Scientist: The target is a NifB/NifX family molybdenum-iron cluster-binding protein from Pleomorphochaeta sp.

Target sequence: MKIGIALMEKNIEKDINQTFARAPYFAIYNSDNKEVVYFNNAAKDVSGGAGVKAAQFFVDNNVDAIIAYRLGENAVQVLTKSNIKLFAPREELTAINNINLLIDNELNTLVDIHSGYHHG

Starting minibinder: EISLLELYEKVDDKDLDKVYKEMKKLIRKALEEGDEKSYEKLYKKIDEWIEFFYKLYKGLSKEEIQEVVYDMFEEAKDEVEVELAEYNKNN

Colleague: Every structure and effect on binding here is computed, reflecting a prediction model's judgment of the interface rather than a measurement.

Scientist: The first step makes binder replacements L4->W, Y20->W and D78->Q. L4 touches target V52 and N74, Y20 hydrogen-bonds to target R22, and D78 salt-bridges target R70.

Colleague: The calculation strongly disfavors it. W4 adds a hydrogen bond to target Q77, but W20 only rests against R22 and S47, and Q78 cannot pair charges with R70. The lost polar links may outweigh the gain.

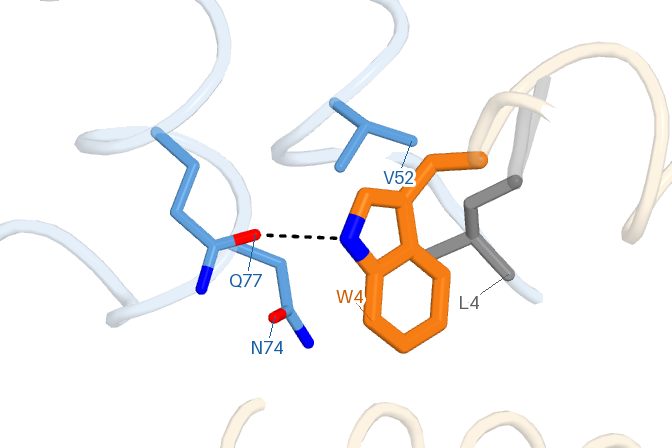
L4->W beside target V52, N74 and Q77, with the old side chain gray, the new orange and target residues blue. Here and below, any dashes link polar atoms that lie close in one sampled model; some don't hold up in repeat predictions, and the text doesn't count them.

Scientist: What about Y70->E with D78->S? Binder Y70 lies against target Y117, and D78 reaches target R70 and H114.

Colleague: That scores below the incumbent, still the starting design. E70 keeps touching Y117, but a carboxylate probably suits that ring less well, and S78 offers R70 only a hydrogen bond.

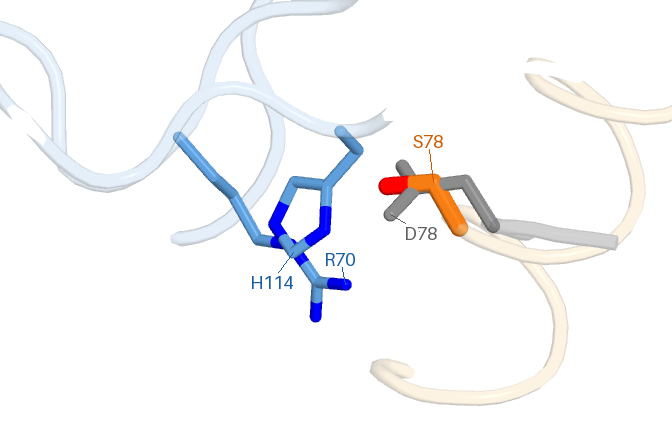
D78->S with target R70 and H114.

Scientist: Next come L4->H, D17->E and Y43->A. The old residues meet target V52 and N74, S47, and Y117, respectively.

Colleague: A much weaker binder is expected. The model cannot place it reliably, so contacts offer no explanation.

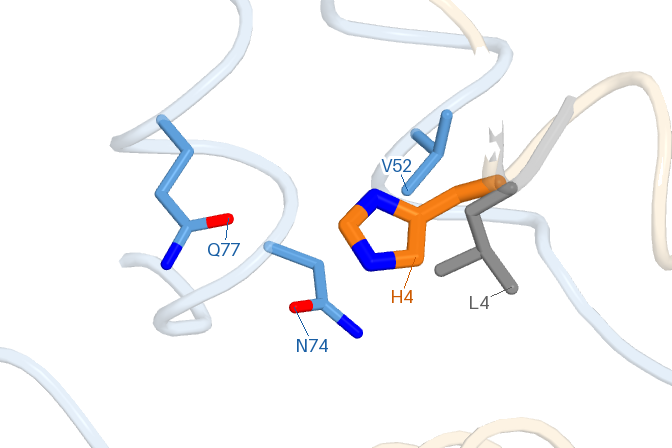
L4->H with target V52, N74 and Q77.

Scientist: And D17->N, F73->I and D78->Q? D17 hydrogen-bonds to target S47, F73 touches target Y117, and D78 pairs with target R70.

Colleague: These are expected to reduce affinity. N17 and I73 only graze their partners, and Q78 loses the salt bridge. Several loosened contacts may add up.

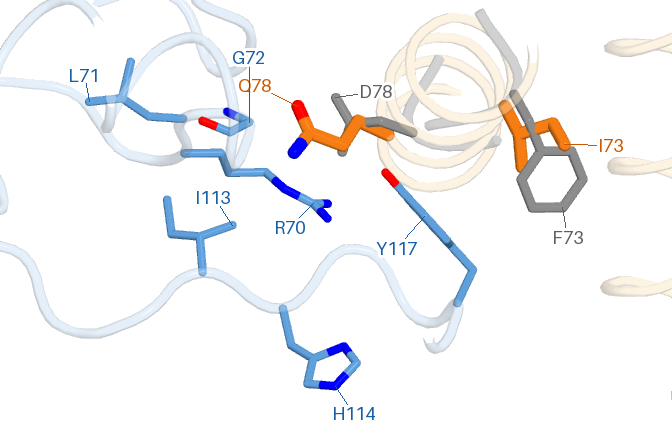
D78->Q and F73->I with target R70, H114 and Y117.

Scientist: Take K77->F, D78->M and V82->Y. K77 has no lasting contact, D78 has its salt bridge, and V82 touches target T19.

Colleague: The calculation favors this, making it the incumbent. F77 settles against target G116 and Y117, M78 lies along target R70 and G72, and Y82 stays on T19. Added nonpolar contact plausibly repays the lost bridge, though the credit is shared.

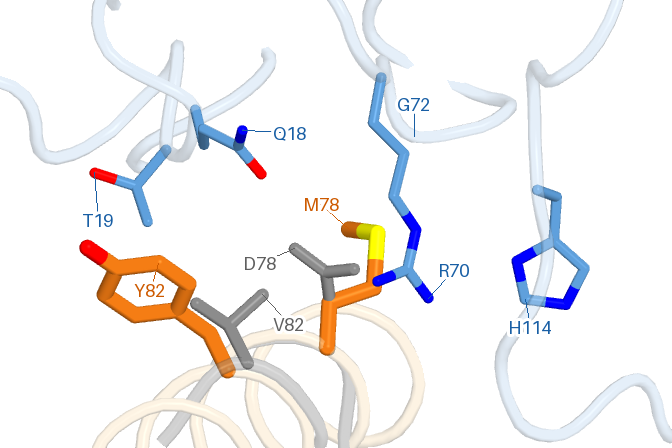
D78->M and V82->Y with target T19, R70 and G72.

Scientist: Now I2->P and E75->D. I2 has no steady partner, while E75 pairs with target R22 and hydrogen-bonds to the target backbone at G49 and A50.

Colleague: A stronger binder is expected, and both replacements carry forward. D75 keeps those links, and binder D71 gains a bond to the G49 backbone. The shorter acid may seat the glycine-rich stretch better, though P2 could help without touching the target.

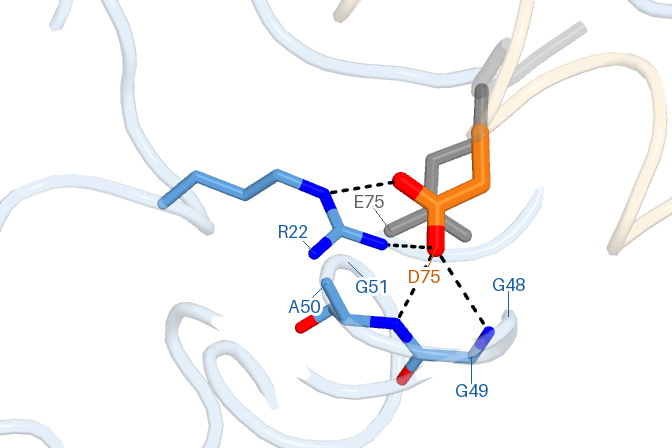
E75->D with target R22, G49 and A50.

Scientist: How about L5->M, M72->Y and E81->R? L5 touches target V52, K53 and Q56, M72 brushes target S47 and G48, and E81 binds target R70 and H114.

Colleague: That scores far below the incumbent, with no trustworthy binding arrangement. Facing R70 with another arginine could cause repulsion, but that is conjecture.

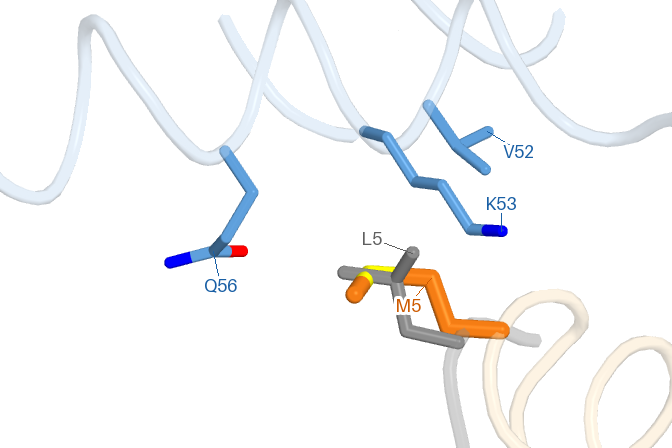
L5->M with target V52, K53 and Q56.

Scientist: Consider Y20->F, L56->K and E79->D. Y20 hydrogen-bonds to target R22, L56 has no steady contact, and E79 salt-bridges R22.

Colleague: Predicted affinity is essentially unchanged, so the incumbent stays. F20 and D79 still touch R22 without those bonds, and K56 finds no partner. The tyrosine hydroxyl seems dispensable.

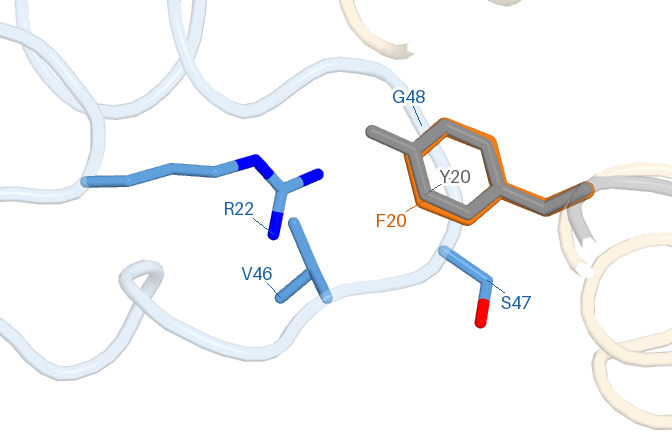
Y20->F with target R22, S47 and G48.

Scientist: And E79->D with Y43->F? Those positions meet target R22 and Y117, respectively.

Colleague: They score level with the incumbent and are not kept. F43 preserves the ring contact, while D79 touches R22 without the bridge, apparently at little cost.

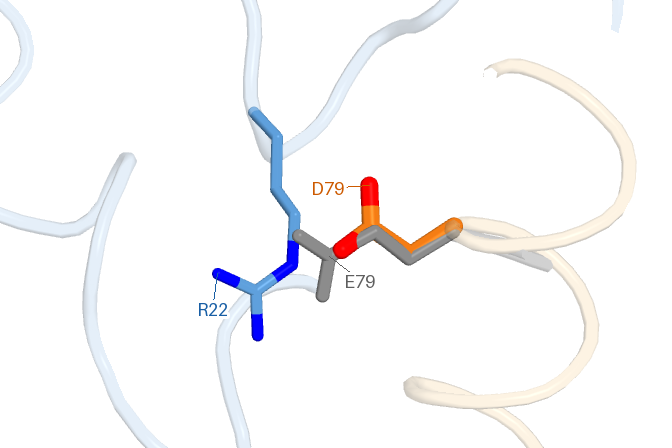
E79->D with target R22.

Scientist: Then L16->H, Y20->G and E81->N. L16 skims target S47, Y20 contacts target R22, S47 and G48, and E81 holds target R70 and H114.

Colleague: Affinity is expected to fall sharply. H16 and G20 hardly reach S47, and N81 disengages. Losing both ring and charge probably matters, and glycine can also destabilize a helix.

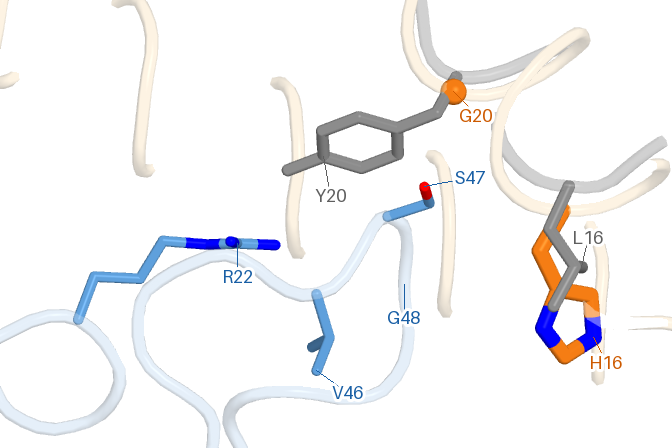
Y20->G and L16->H with target R22, S47 and G48.

Scientist: What of L5->N, D17->Q and M78->Q? L5 covers target V52, K53 and Q56, D17 bonds to target S47, and M78 touches target R70, G72 and H114.

Colleague: The calculation is about indifferent, leaving the incumbent in place. Q17 drifts from S47 and Q78 keeps only H114, but N5 hydrogen-bonds to the V52 and K53 backbone, perhaps compensating.

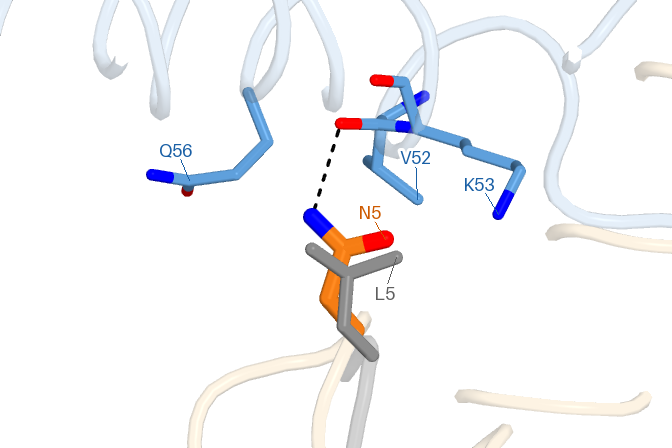
L5->N with target V52, K53 and Q56.

Scientist: Next, Y8->L, Y20->Q and M78->D. Y8 lies on target G48 and G49, bonding to the G49 backbone, while Y20 and M78 have the partners just described.

Colleague: This is heavily disfavored by the calculation, although D78 restores the bridge to target R70. L8 loses the hydrogen bond, Q20 keeps only target S47, and binder D75 loses its bond to G49. The glycine-rich stretch may need flat rings against it.

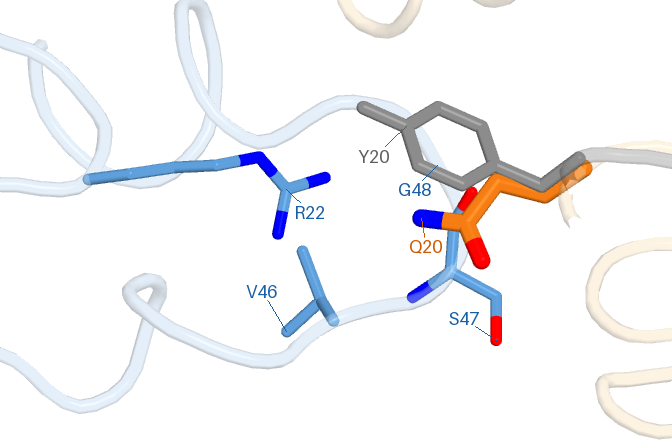
Y20->Q with target R22, S47 and G48.

Scientist: How do F52->K, Y54->H and F73->L fare? Only F73 has a steady partner, target Y117.

Colleague: They score about even and are left behind. K52 and H54 make no lasting contact, and L73 scarcely meets Y117, suggesting the ring at 73 is not essential.

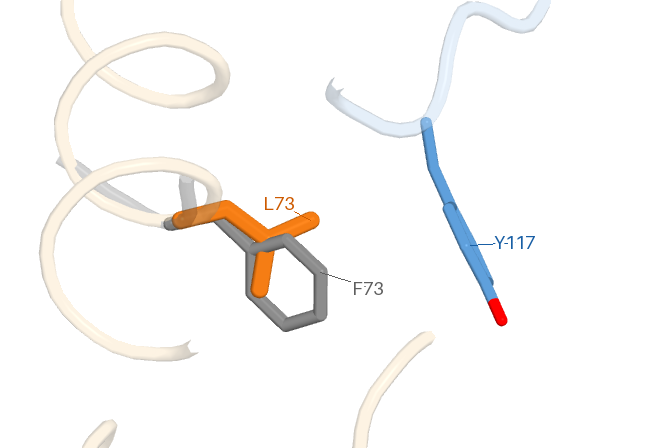
F73->L with target Y117.

Scientist: Take Y20->F, E74->I and E79->D. Y20 and E79 bind target R22. Binder E74 touches target G72 and G116 and bonds to the G116 and E73 backbone, near E73's negative charge.

Colleague: These are expected to enhance affinity, and all enter the incumbent. I74 rests on target E73 and S115, F20 on target S47, and D79 bridges R22. Binder Y39 and Y43 also engage target H118. Since F20 and D79 made no difference alongside K56, relieving charge repulsion at 74 is the likeliest reason.

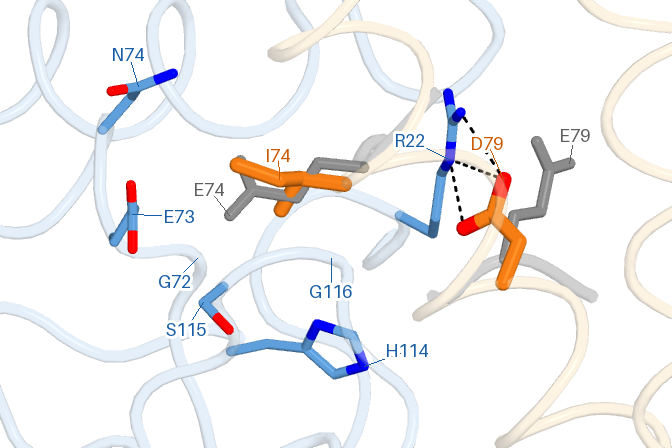
E74->I and E79->D with target R22, E73 and S115.

Scientist: And S3->T with Y43->F? S3 has no steady contact, while Y43 touches target Y117 and hydrogen-bonds to target H118.

Colleague: Predicted binding hardly moves, so neither is adopted. T3 stays unengaged, and F43 gives up the hydrogen bonding but touches target Y117 and H119. The ring may matter more than its hydroxyl.

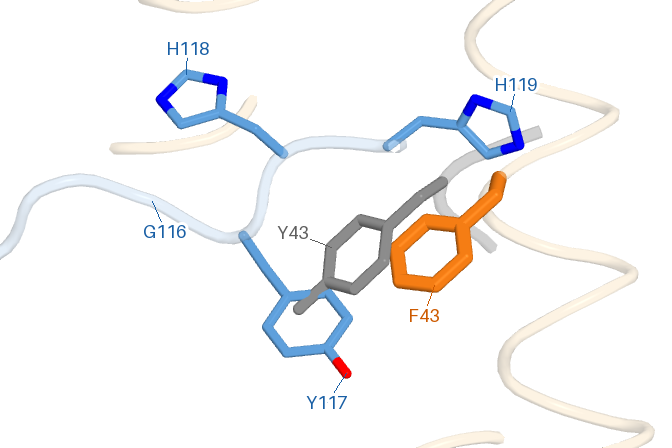
Y43->F with target Y117, H118 and H119.

Scientist: Now L4->M, D71->Y and M72->P. L4 touches target V52 and N74, D71 hydrogen-bonds to N74, and M72 brushes target S47 and G48.

Colleague: A far weaker binder is expected. M4 keeps only V52, Y71 sits against V52 and N74, and P72 touches G48, while binder Y8 loses its bond to target G49. Proline may distort the helix, or the new ring may crowd the site.

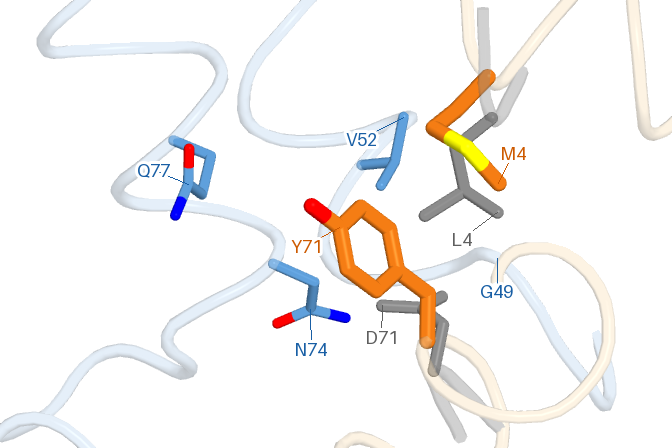
D71->Y and L4->M with target G49, V52 and N74.

Scientist: What about D75->E and F77->I? D75 bonds to the target backbone at G49 and A50, and F77 touches target H114 and H118.

Colleague: The pair scores roughly level, so the incumbent stands. E75 also reaches the target G51 backbone, and I77 meets target H114, G116 and Y117. Both apparently fill similar roles to their predecessors.

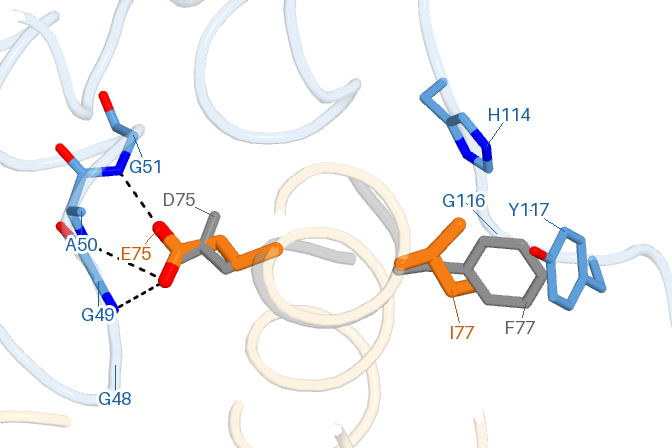
D75->E and F77->I with target G49, A50, G51, H114, G116 and Y117.

Scientist: Which design is best overall?

Colleague: The one carrying I2->P, Y20->F, E74->I, E75->D, K77->F, D78->M, E79->D and V82->Y. It scores far above the start, with a confidently modelled interface.

Final sequence: EPSLLELYEKVDDKDLDKVFKEMKKLIRKALEEGDEKSYEKLYKKIDEWIEFFYKLYKGLSKEEIQEVVYDMFIDAFMDVEYELAEYNKNN

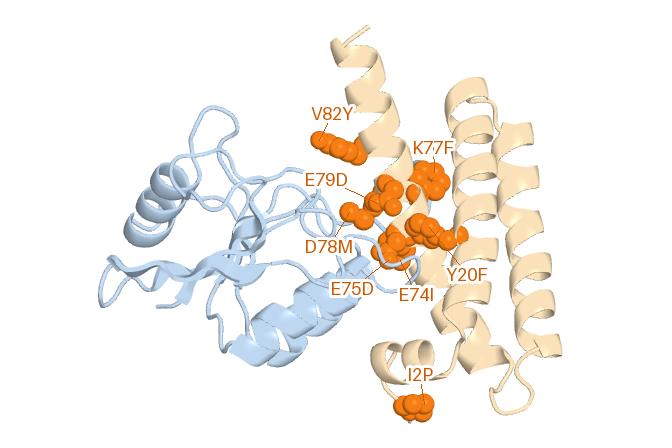
The final complex, with target pale blue, binder pale orange and side chains differing from the start as orange spheres.

Scientist: So what does this target want?

Colleague: The predictions favor a binder whose fourth helix mixes acids with nonpolar side chains. Aspartate or glutamate at binder 75 accepts hydrogen bonds from the target's G49 and A50 backbone. Binder D71 meets target N74, and acids at 79 and 81 face target R22 and R70. Nonpolar residues at binder 74, 77 and 78 cover the target around G72, E73 and H114 to H118, though glutamine at 78 can be tolerated.

Beyond that helix, they favor binder L4 against target V52, Y8 and a phenylalanine or tyrosine at 20 along target S47 to G49, and either ring at 43 against target Y117.

The calculations argue against an acid at binder 74, proline within the fourth helix, arginine at 81, and removing or enlarging the ring at 20. Those replacements all came with others, so each warning remains an inference.